The starting design was a 114-residue nanobody that had no reliably modelled position on its target, a nucleotidyltransferase family protein from an Armatimonadota bacterium. All structures and outcomes here are computed predictions, plausible but untested by experiment.

Target sequence: MNIVTVLRTLEDLVAEGLLESYAIGGAVAATYYLEPISTQDVDVFIRLPADQRKVVLDPTPILAFLSERGFDTEGEYVMIEGWPVQFLAPPGQLGDEAVEQAETVEADGFPVRIVRAEHLAAIALATGRAKDKARLLMLLEYPQFDRSEFQAIIERHGLRDAWHRFVKEFELEP

Starting binder: QVQLQESGGGLVQAGGSLRLSCAASGSIYGIDSMGWYRQAPGKQREFVAISTSTRELYAGSVKGRFTISRDNAKNTVYLQMNSLEPEDTAVYYCNVDDSRGEYWGQGTQVTVSA

Folding the sequences together gives this model.
């Protein structure tokens, strides 16, 4: 399966004015920084244009656009060339920052916005499921991981207690 | 949905060994990870070990004594526990994370006597 159609579709949504911005998060974003693993859902954190923002995320215009292009839905997922794609509100102010400060990287010759490793780590810390803890540990070993930036992010978003518990749980160096 | 069946717990003397297993069945949508947590009386549940598609990770307190492994054909995770100490006494819980959800077993008791 080639993910380029998903990436092109995301850029089309921006070009059509249906998104102000987006960033790929979750497992797909993690595989950009870490060794490839079996990929599953594509989680896309989105920011709608200011005149379309509501208290609750309403993806209806996006879904209508994608339906006109022939992409079907399965529950909360839009199926794009076999990729289950989910459009999500960023998780809190931490998620909003992750989308705003996302990196533009090249995947198979195509530009894409992706959540930075340091924000993925902070989001994983905040979420705290077993696989999120595993992801956080692997991200801490990523050679280009900016530990100072990560510490600033967790301080800014009130995650010091969660970080101290994590460090103790895994017996990491402070 | 997904059902988890743990087995292999029991009573063992310090220095002994046990092997836990956990089989996942039901509507499984591609397993991201399988792992083990434990909860001792009066303490919070703590991480023990996890197996992802690329790595096995361990809590520092069990490194070198415990080994996690998987049989992907059977959707089963194992925990080989060697050199058991009384502080390993706990209820051990299986944890499975697939593409659609996170699942927990009912737990199996491990008791290590001095």
């Amino acid at each position: 399966m080639n993910i380029v159609t998903v990436l092109r579709t995301l850029e089309d949504l921006v070009a059509e004015g249906l998104l102000e911005s987006y960033a790929i998060g979750g497992a797909v974003a993690a595989t950009y920084y870490l060794e490839p693993i079996s990929t599953q859902d594509v989680d896309v954190f989105i920011r709608l244009p200011a005149d379309q923002r509501k208290v609750v995320l309403d993806p209806t215009p996006i879904l209508a656009f994608l339906s006109e292009r022939g992409f079907d839905t399965e529950g909360e997922y839009v199926m794009i060339e076999g990729w289950p794609v989910q459009f999500l509100a960023p998780p809190g102010q931490l998620g909003d920052e992750a989308v705003e400060q996302a990196e533009t990287v090249e995947a198979d010759g195509f530009p894409v916005r992706i959540v930075r490793a340091e924000h993925l780590a902070a989001i994983a810390l905040a979420t705290g499921r077993a696989k999120d803890k595993a992801r956080l540990l692997m991200l801490l070993e990523y050679p280009q991981f900016d530990r100072s930036e990560f510490q600033a992010i967790i301080e800014r978003h009130g995650l010091r207690d969660a970080w101290h518990r994590f460090v103790k749980e895994f017996e990491l160096e402070p | 949905q997904v059902q988890l069946q743990e087995s292999g717990g029991g009573l063992v003397q310090a220095g002994g060994s046990l092997r836990l297993s956990c089989a996942a069945s039901g509507s499984i949508y591609g397993i991201d990870s399988m792992g083990w947590y434990r909860q001792a009386p009066g303490k919070q549940r703590e991480f023990v070990a996890i197996s992802t598609s690329t790595r096995e990770l361990y809590a520092g307190s069990v490194k070198g004594r415990f080994t996690i492994s998987r049989d992907n054909a059977k959707n089963t995770v194992y925990l080989q526990m060697n050199s058991l100490e009384p502080e390993d006494t706990a209820v051990y819980y299986c944890n499975v994370d697939d593409s659609r959800g996170e699942y927990w077993g009912q737990g199996t008791q491990v008791t290590v006597s001095a």

Numbering runs sequentially along each chain, without antibody conventions. Residues belong to the binder unless identified as the target's.

## Round 1: position 97

Glutamate in place of Asp97, in CDR3, left predicted affinity about level. Neither version had a dependable pose, and the swap was dropped.

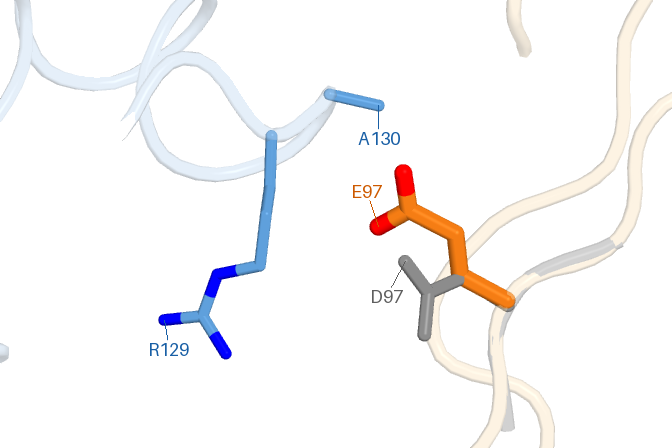
Glutamate (orange) in place of Asp97 (gray), with the target's Arg129 and Ala130 (blue) and the old binder laid onto the new pose. Each close-up shows one of several predicted models, with close polar atoms joined by dashes; only those that persist from model to model count as bonds in the text.

## Round 2: position 32

With threonine in place of Asp32, in CDR1, predicted binding underperformed the starting design. There was still no settled pose to explain why, and aspartate stayed.

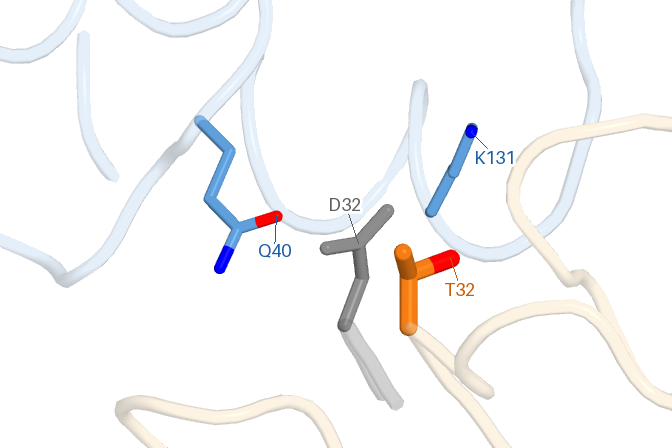
Threonine in place of Asp32, with the target's Gln40 and Lys131.

## Round 3: positions 32 and 57

With glutamate in place of Asp32 and valine in place of Leu57, predicted engagement intensified. A credible pose emerged: Glu32 formed a salt bridge with the target's Lys131, while Val57, in CDR2, packed against the target's Ala134, Leu137 and Phe170. Longer reach and a compact hydrophobic fit may both have helped. This became the best design so far.

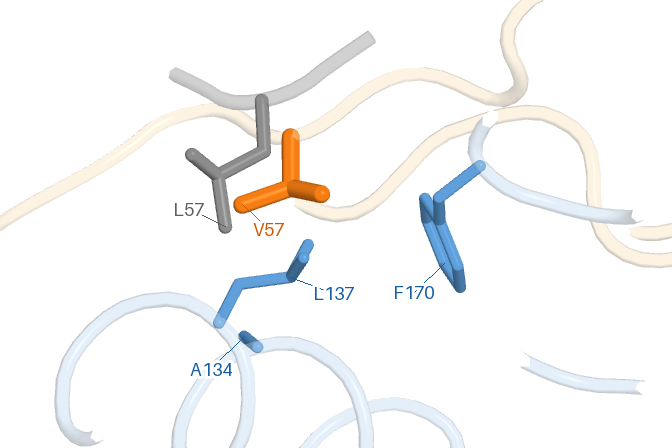
Valine in place of Leu57, with the target's Ala134, Leu137 and Phe170.

## Round 4: positions 53, 57 and 59

Tryptophan in place of Ser53, methionine in place of Val57 and aspartate in place of Ala59 gave a far looser predicted complex. The pose became uncertain. Larger side chains may have crowded the interface, or Asp59 may have repelled the target's Glu169, which alanine had grazed. None was kept.

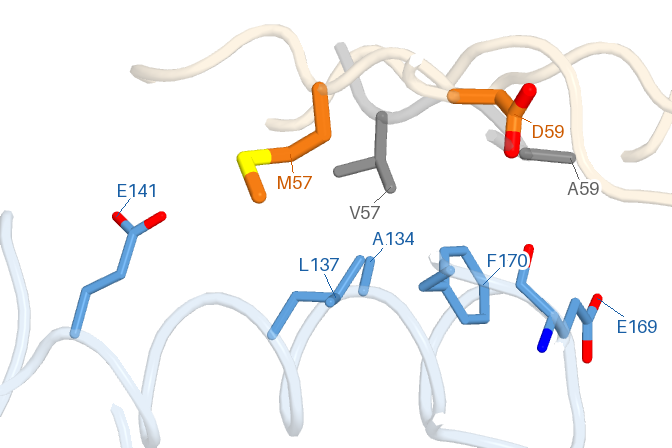
Methionine in place of Val57 and aspartate in place of Ala59, with the target's Leu137, Glu169 and Phe170.

## Round 5: position 33

Glutamine in place of Ser33 weakened the modelled complex sharply. Serine had only brushed the target's Lys131, so its contacts hardly explained the loss of a stable pose. Serine stayed.

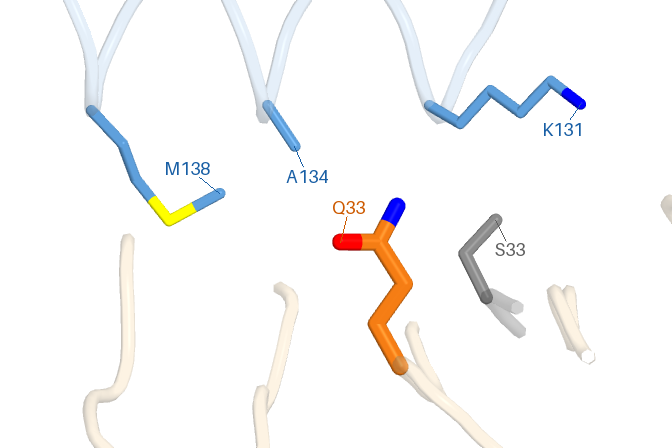
Glutamine in place of Ser33, with the target's Lys131, Ala134 and Met138.

## Round 6: positions 54 and 97

With leucine in place of Thr54 and glutamine in place of Asp97, the binder was predicted to bind much worse. Threonine had rested on the target's Ile37 and aspartate against its Lys131. No reliable pose remained, and both swaps were discarded.

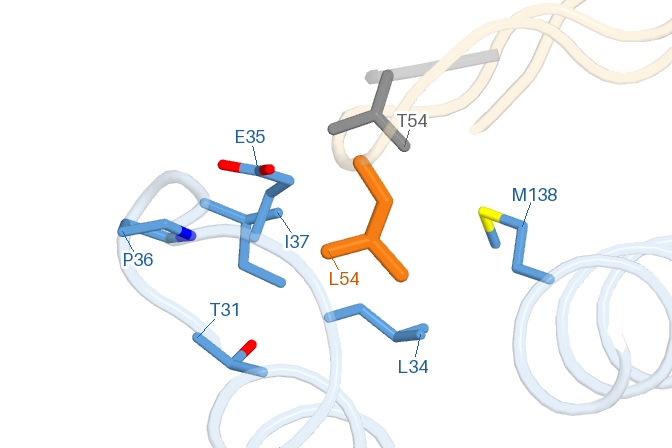
Leucine in place of Thr54, with the target's Leu34, Ile37 and Met138.

## Round 7: position 33

Lysine in place of Ser33 sent predicted affinity steeply down. The model could no longer place the binder. A positive charge beside the target's Lys131 may have been unwelcome, although neutral glutamine had also fared badly. Serine again stayed.

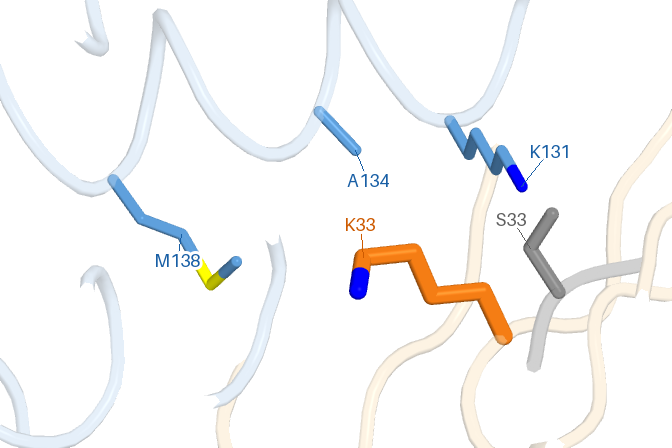
Lysine in place of Ser33, with the target's Lys131, Ala134 and Met138.

## Round 8: position 100

With glycine in place of Arg100, predicted binding fell far short of the best design so far. Arginine had lain against the target's Tyr77. Glycine offered no side chain to pack and may have loosened CDR3. The pose became doubtful, and arginine was retained.

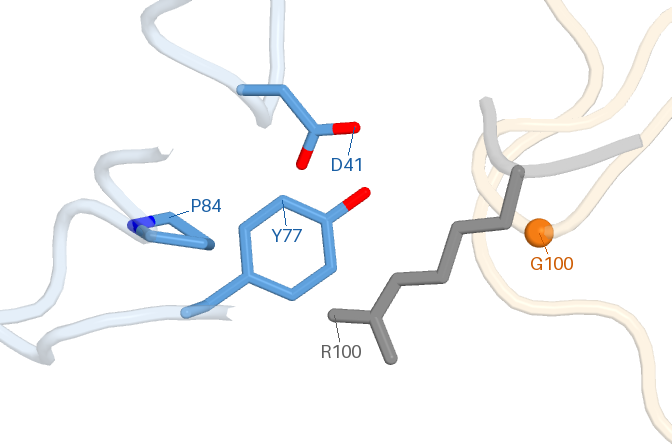
Glycine in place of Arg100, with the target's Asp41, Tyr77 and Pro84.

## Round 9: position 98

With lysine in place of Asp98, modelled engagement grew stronger. Aspartate had scarcely met the target's Lys131, whereas the backbone of Lys98 hydrogen-bonded to it. Asp97 also gained a hydrogen bond to that target residue's backbone, and Ser99 one to the target's Tyr77. The benefit seemed indirect, perhaps a better-seated CDR3. This became the best design so far.

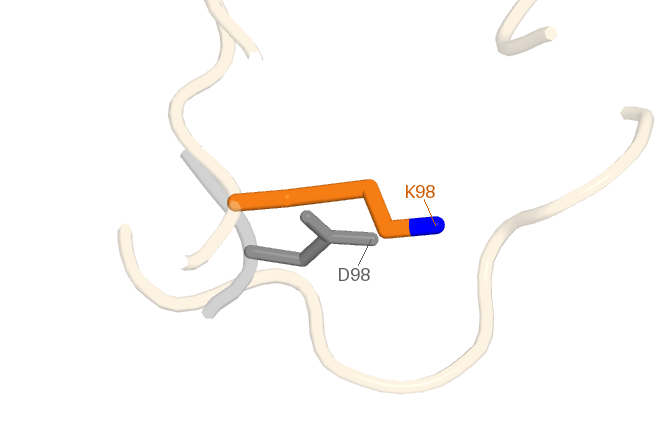
Lysine in place of Asp98, with no target residue close enough to draw.

## Round 10: positions 32, 55 and 97

Aspartate in place of Glu32, with asparagine in place of both Arg55 and Asp97, made the predicted complex much looser. The pose was lost. Glu32 had formed a salt bridge with the target's Lys131, Arg55 another with its Glu141, and Asp97 had bonded to its backbone. Any of these changes could have been responsible, and none was kept.

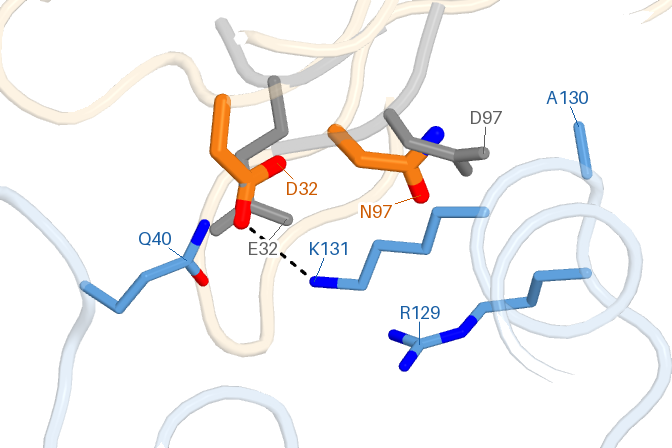
Asparagine in place of Asp97 and aspartate in place of Glu32, with the target's Arg129, Ala130 and Lys131.

## Round 11: positions 29, 32 and 58

Asparagine in place of Tyr29, serine in place of Glu32 and phenylalanine in place of Tyr58 weakened the modelled complex. Positions 29 and 58 had made only glancing contacts. Serine removed a like charge near the target's Asp41 but gave up the salt bridge to its Lys131, plausibly a poor trade. Ser99 also lost its hydrogen bonds to the target's Asp41 and Tyr77. The swaps were dropped.

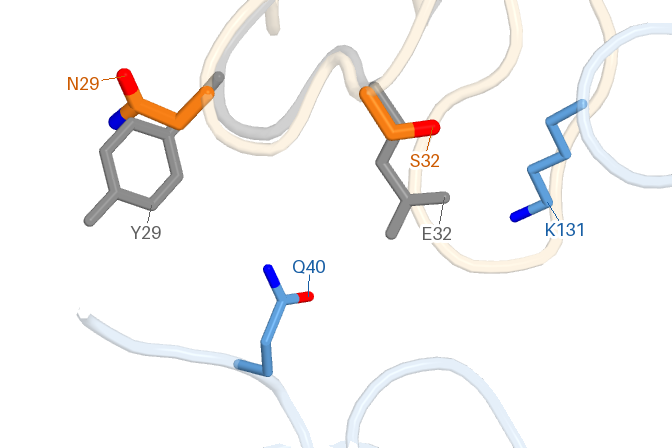
Serine in place of Glu32 and asparagine in place of Tyr29, with the target's Gln40 and Lys131.

## Round 12: positions 99 and 100

With tyrosine in place of Ser99 and lysine in place of Arg100, the binder was predicted to bind less well. Tyrosine packed against the target's Tyr77 but gave up serine's hydrogen bonds to the target's Asp41, Tyr77, Arg129 and Lys131. Lysine, despite its charge, did not preserve arginine's salt bridge with the target's Glu76. Neither swap was kept.

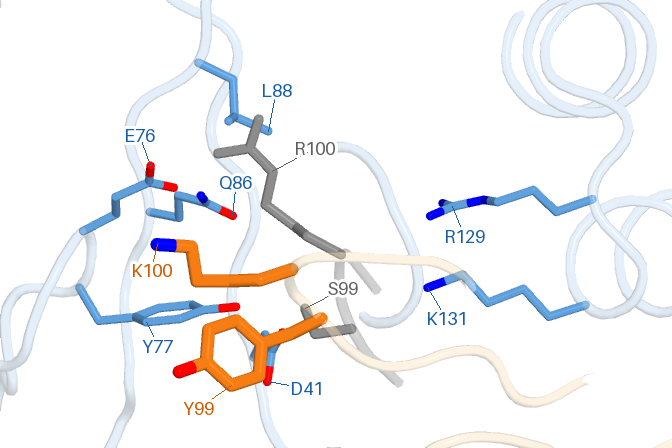
Tyrosine in place of Ser99 and lysine in place of Arg100, with the target's Asp41, Glu76 and Tyr77.

## Round 13: positions 52, 57 and 59

Arginine in place of Thr52, leucine in place of Val57 and serine in place of Ala59 cut predicted affinity severely. Thr52 and Ala59 had made little contact, while Val57 had packed well. As in round 4, enlarging position 57 coincided with an unsettled pose, though the bulky arginine could equally have been responsible. All were discarded.

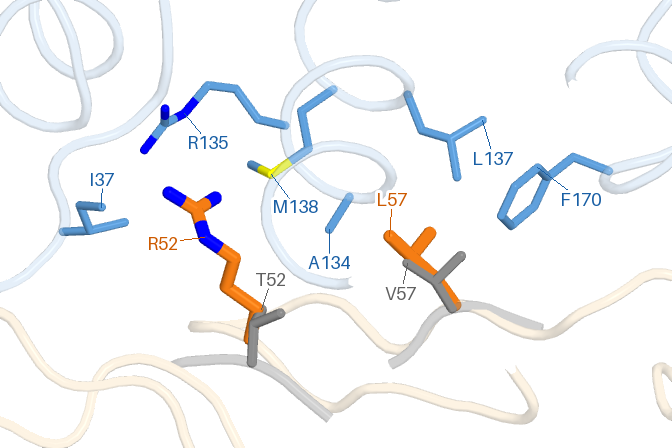
Leucine in place of Val57 and arginine in place of Thr52, with the target's Ala134, Leu137 and Phe170.

## Round 14: position 53

With glutamate in place of Ser53, predicted binding roughly matched the best design so far. Serine had grazed the target's Ile37, whereas glutamate packed against it and hydrogen-bonded to the target's Ser38. The cost of stripping water from a charged group may have offset these gains. Serine stayed.

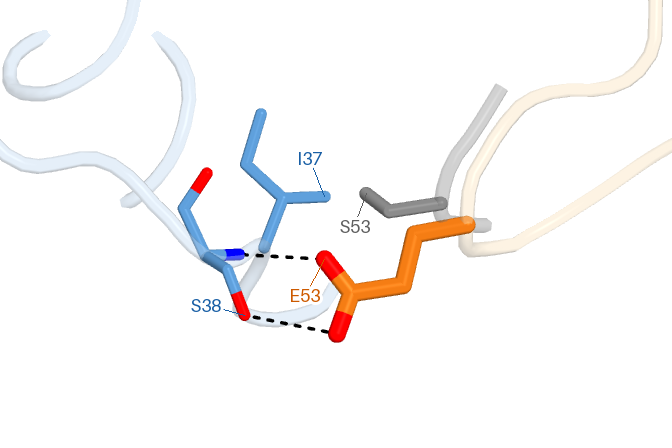
Glutamate in place of Ser53, with the target's Ile37 and Ser38.

## Round 15: position 97

With glutamine in place of Asp97, predicted engagement faded drastically, leaving no trustworthy pose. Aspartate had nestled against the target's Arg129 and Lys131 and hydrogen-bonded to the latter's backbone. Tested alone, the swap suggested that a short, negative side chain suited this positive patch. Aspartate stayed.

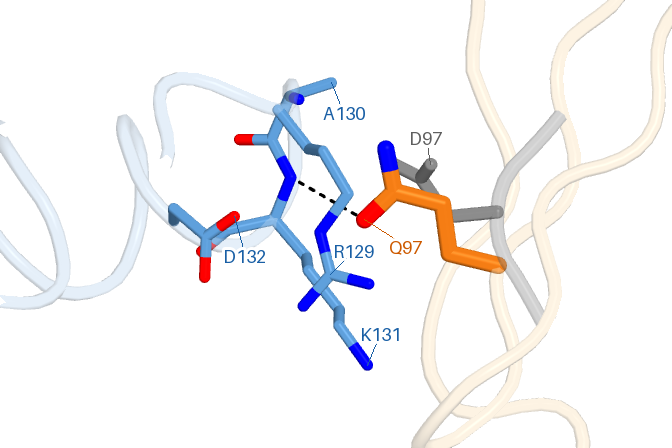
Glutamine in place of Asp97, with the target's Arg129, Ala130 and Lys131.

## Round 16: positions 50, 54 and 101

Threonine in place of Ile50, arginine in place of Thr54 and arginine in place of Gly101 gave a tighter predicted complex. Thr54 had touched only the target's Ile37. Arg54 also packed against the target's Leu34 and Met138, and hydrogen-bonded to its Thr31 and the backbone of its Glu35. Thr50 kept the target's Ala130 but released its Lys131, and Arg101, like glycine, merely skimmed its Arg129.

Elsewhere, Glu32, Ser33 and Asp97 gained contacts while Tyr37, Val57 and Ser99 lost some. Arg54 was the most visible contributor but was never tested alone. All three swaps entered the best design so far.

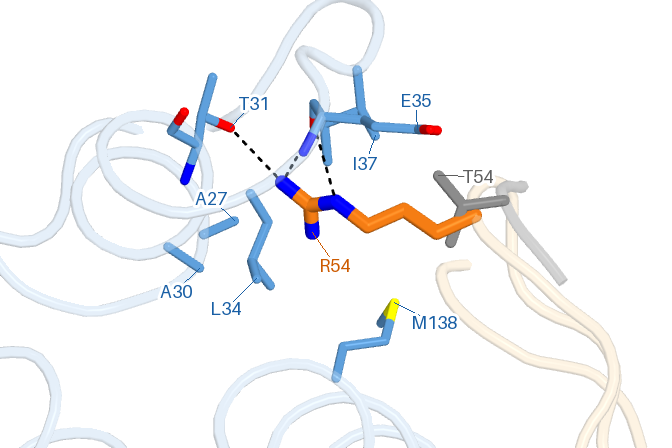
Arginine in place of Thr54, with the target's Thr31, Leu34, Glu35, Ile37 and Met138.

## Round 17: positions 33, 54 and 100

Tryptophan in place of Ser33, glutamine in place of Arg54 and valine in place of Arg100 weakened the predicted complex. Tryptophan added packing against the target's Ala134, so bulk at position 33 did not always abolish the pose. However, Gln54 lost arginine's hydrogen bonds, Val100 no longer reached the target's Leu88, and the salt bridges from Glu32 and Arg55 disappeared. The swaps were dropped.

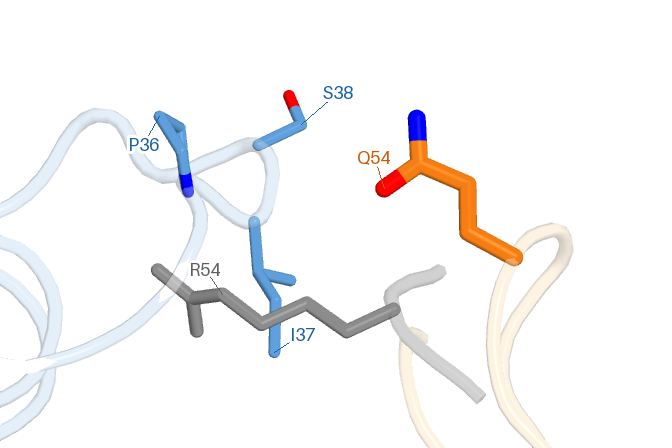
Glutamine in place of Arg54, with the target's Pro36, Ile37 and Ser38 and the old binder laid onto the new pose.

## What the predictions favored

The round 16 design was the best overall, with a confidently modelled interface and far better predicted binding than the start. It carried Glu32, Thr50, Arg54, Val57, Lys98 and Arg101.

Final binder: QVQLQESGGGLVQAGGSLRLSCAASGSIYGIESMGWYRQAPGKQREFVATSTSRREVYAGSVKGRFTISRDNAKNTVYLQMNSLEPEDTAVYYCNVDKSRREYWGQGTQVTVSA

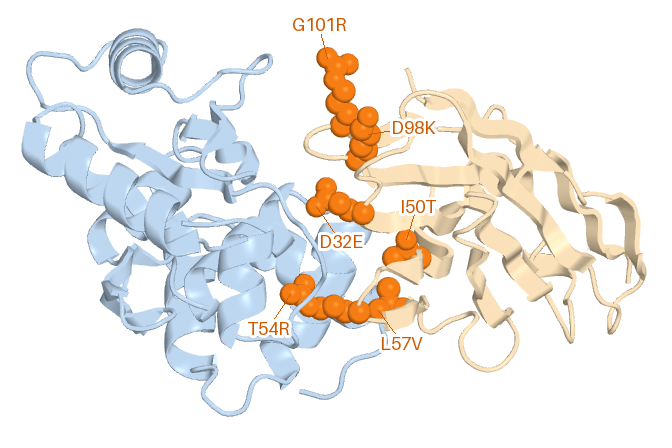
The final complex, with the target pale blue, the binder pale orange and side chains differing from the start as orange spheres.

The predictions favored acidic side chains around the target's Lys131: glutamate at position 32 for a salt bridge and aspartate at 97 for backbone hydrogen bonds. Serines suited positions 33 and 99, the latter bonding to the target's Tyr77. Compact Val57 covered the target's Ala134 and Leu137, while framework Phe47 packed against its Ala130, Lys133 and Phe170.

Arginine was favored at 54 for combined packing and hydrogen bonding, at 55 for pairing with the target's Glu141, and at 100 for reach. Lysine was preferred to aspartate at 98.

The clearest swaps to avoid were glutamine or lysine at 33, glutamine at 97 and glycine at 100. Enlarging position 57 or disturbing the salt bridges also looked unfavorable, though that evidence came from combined swaps.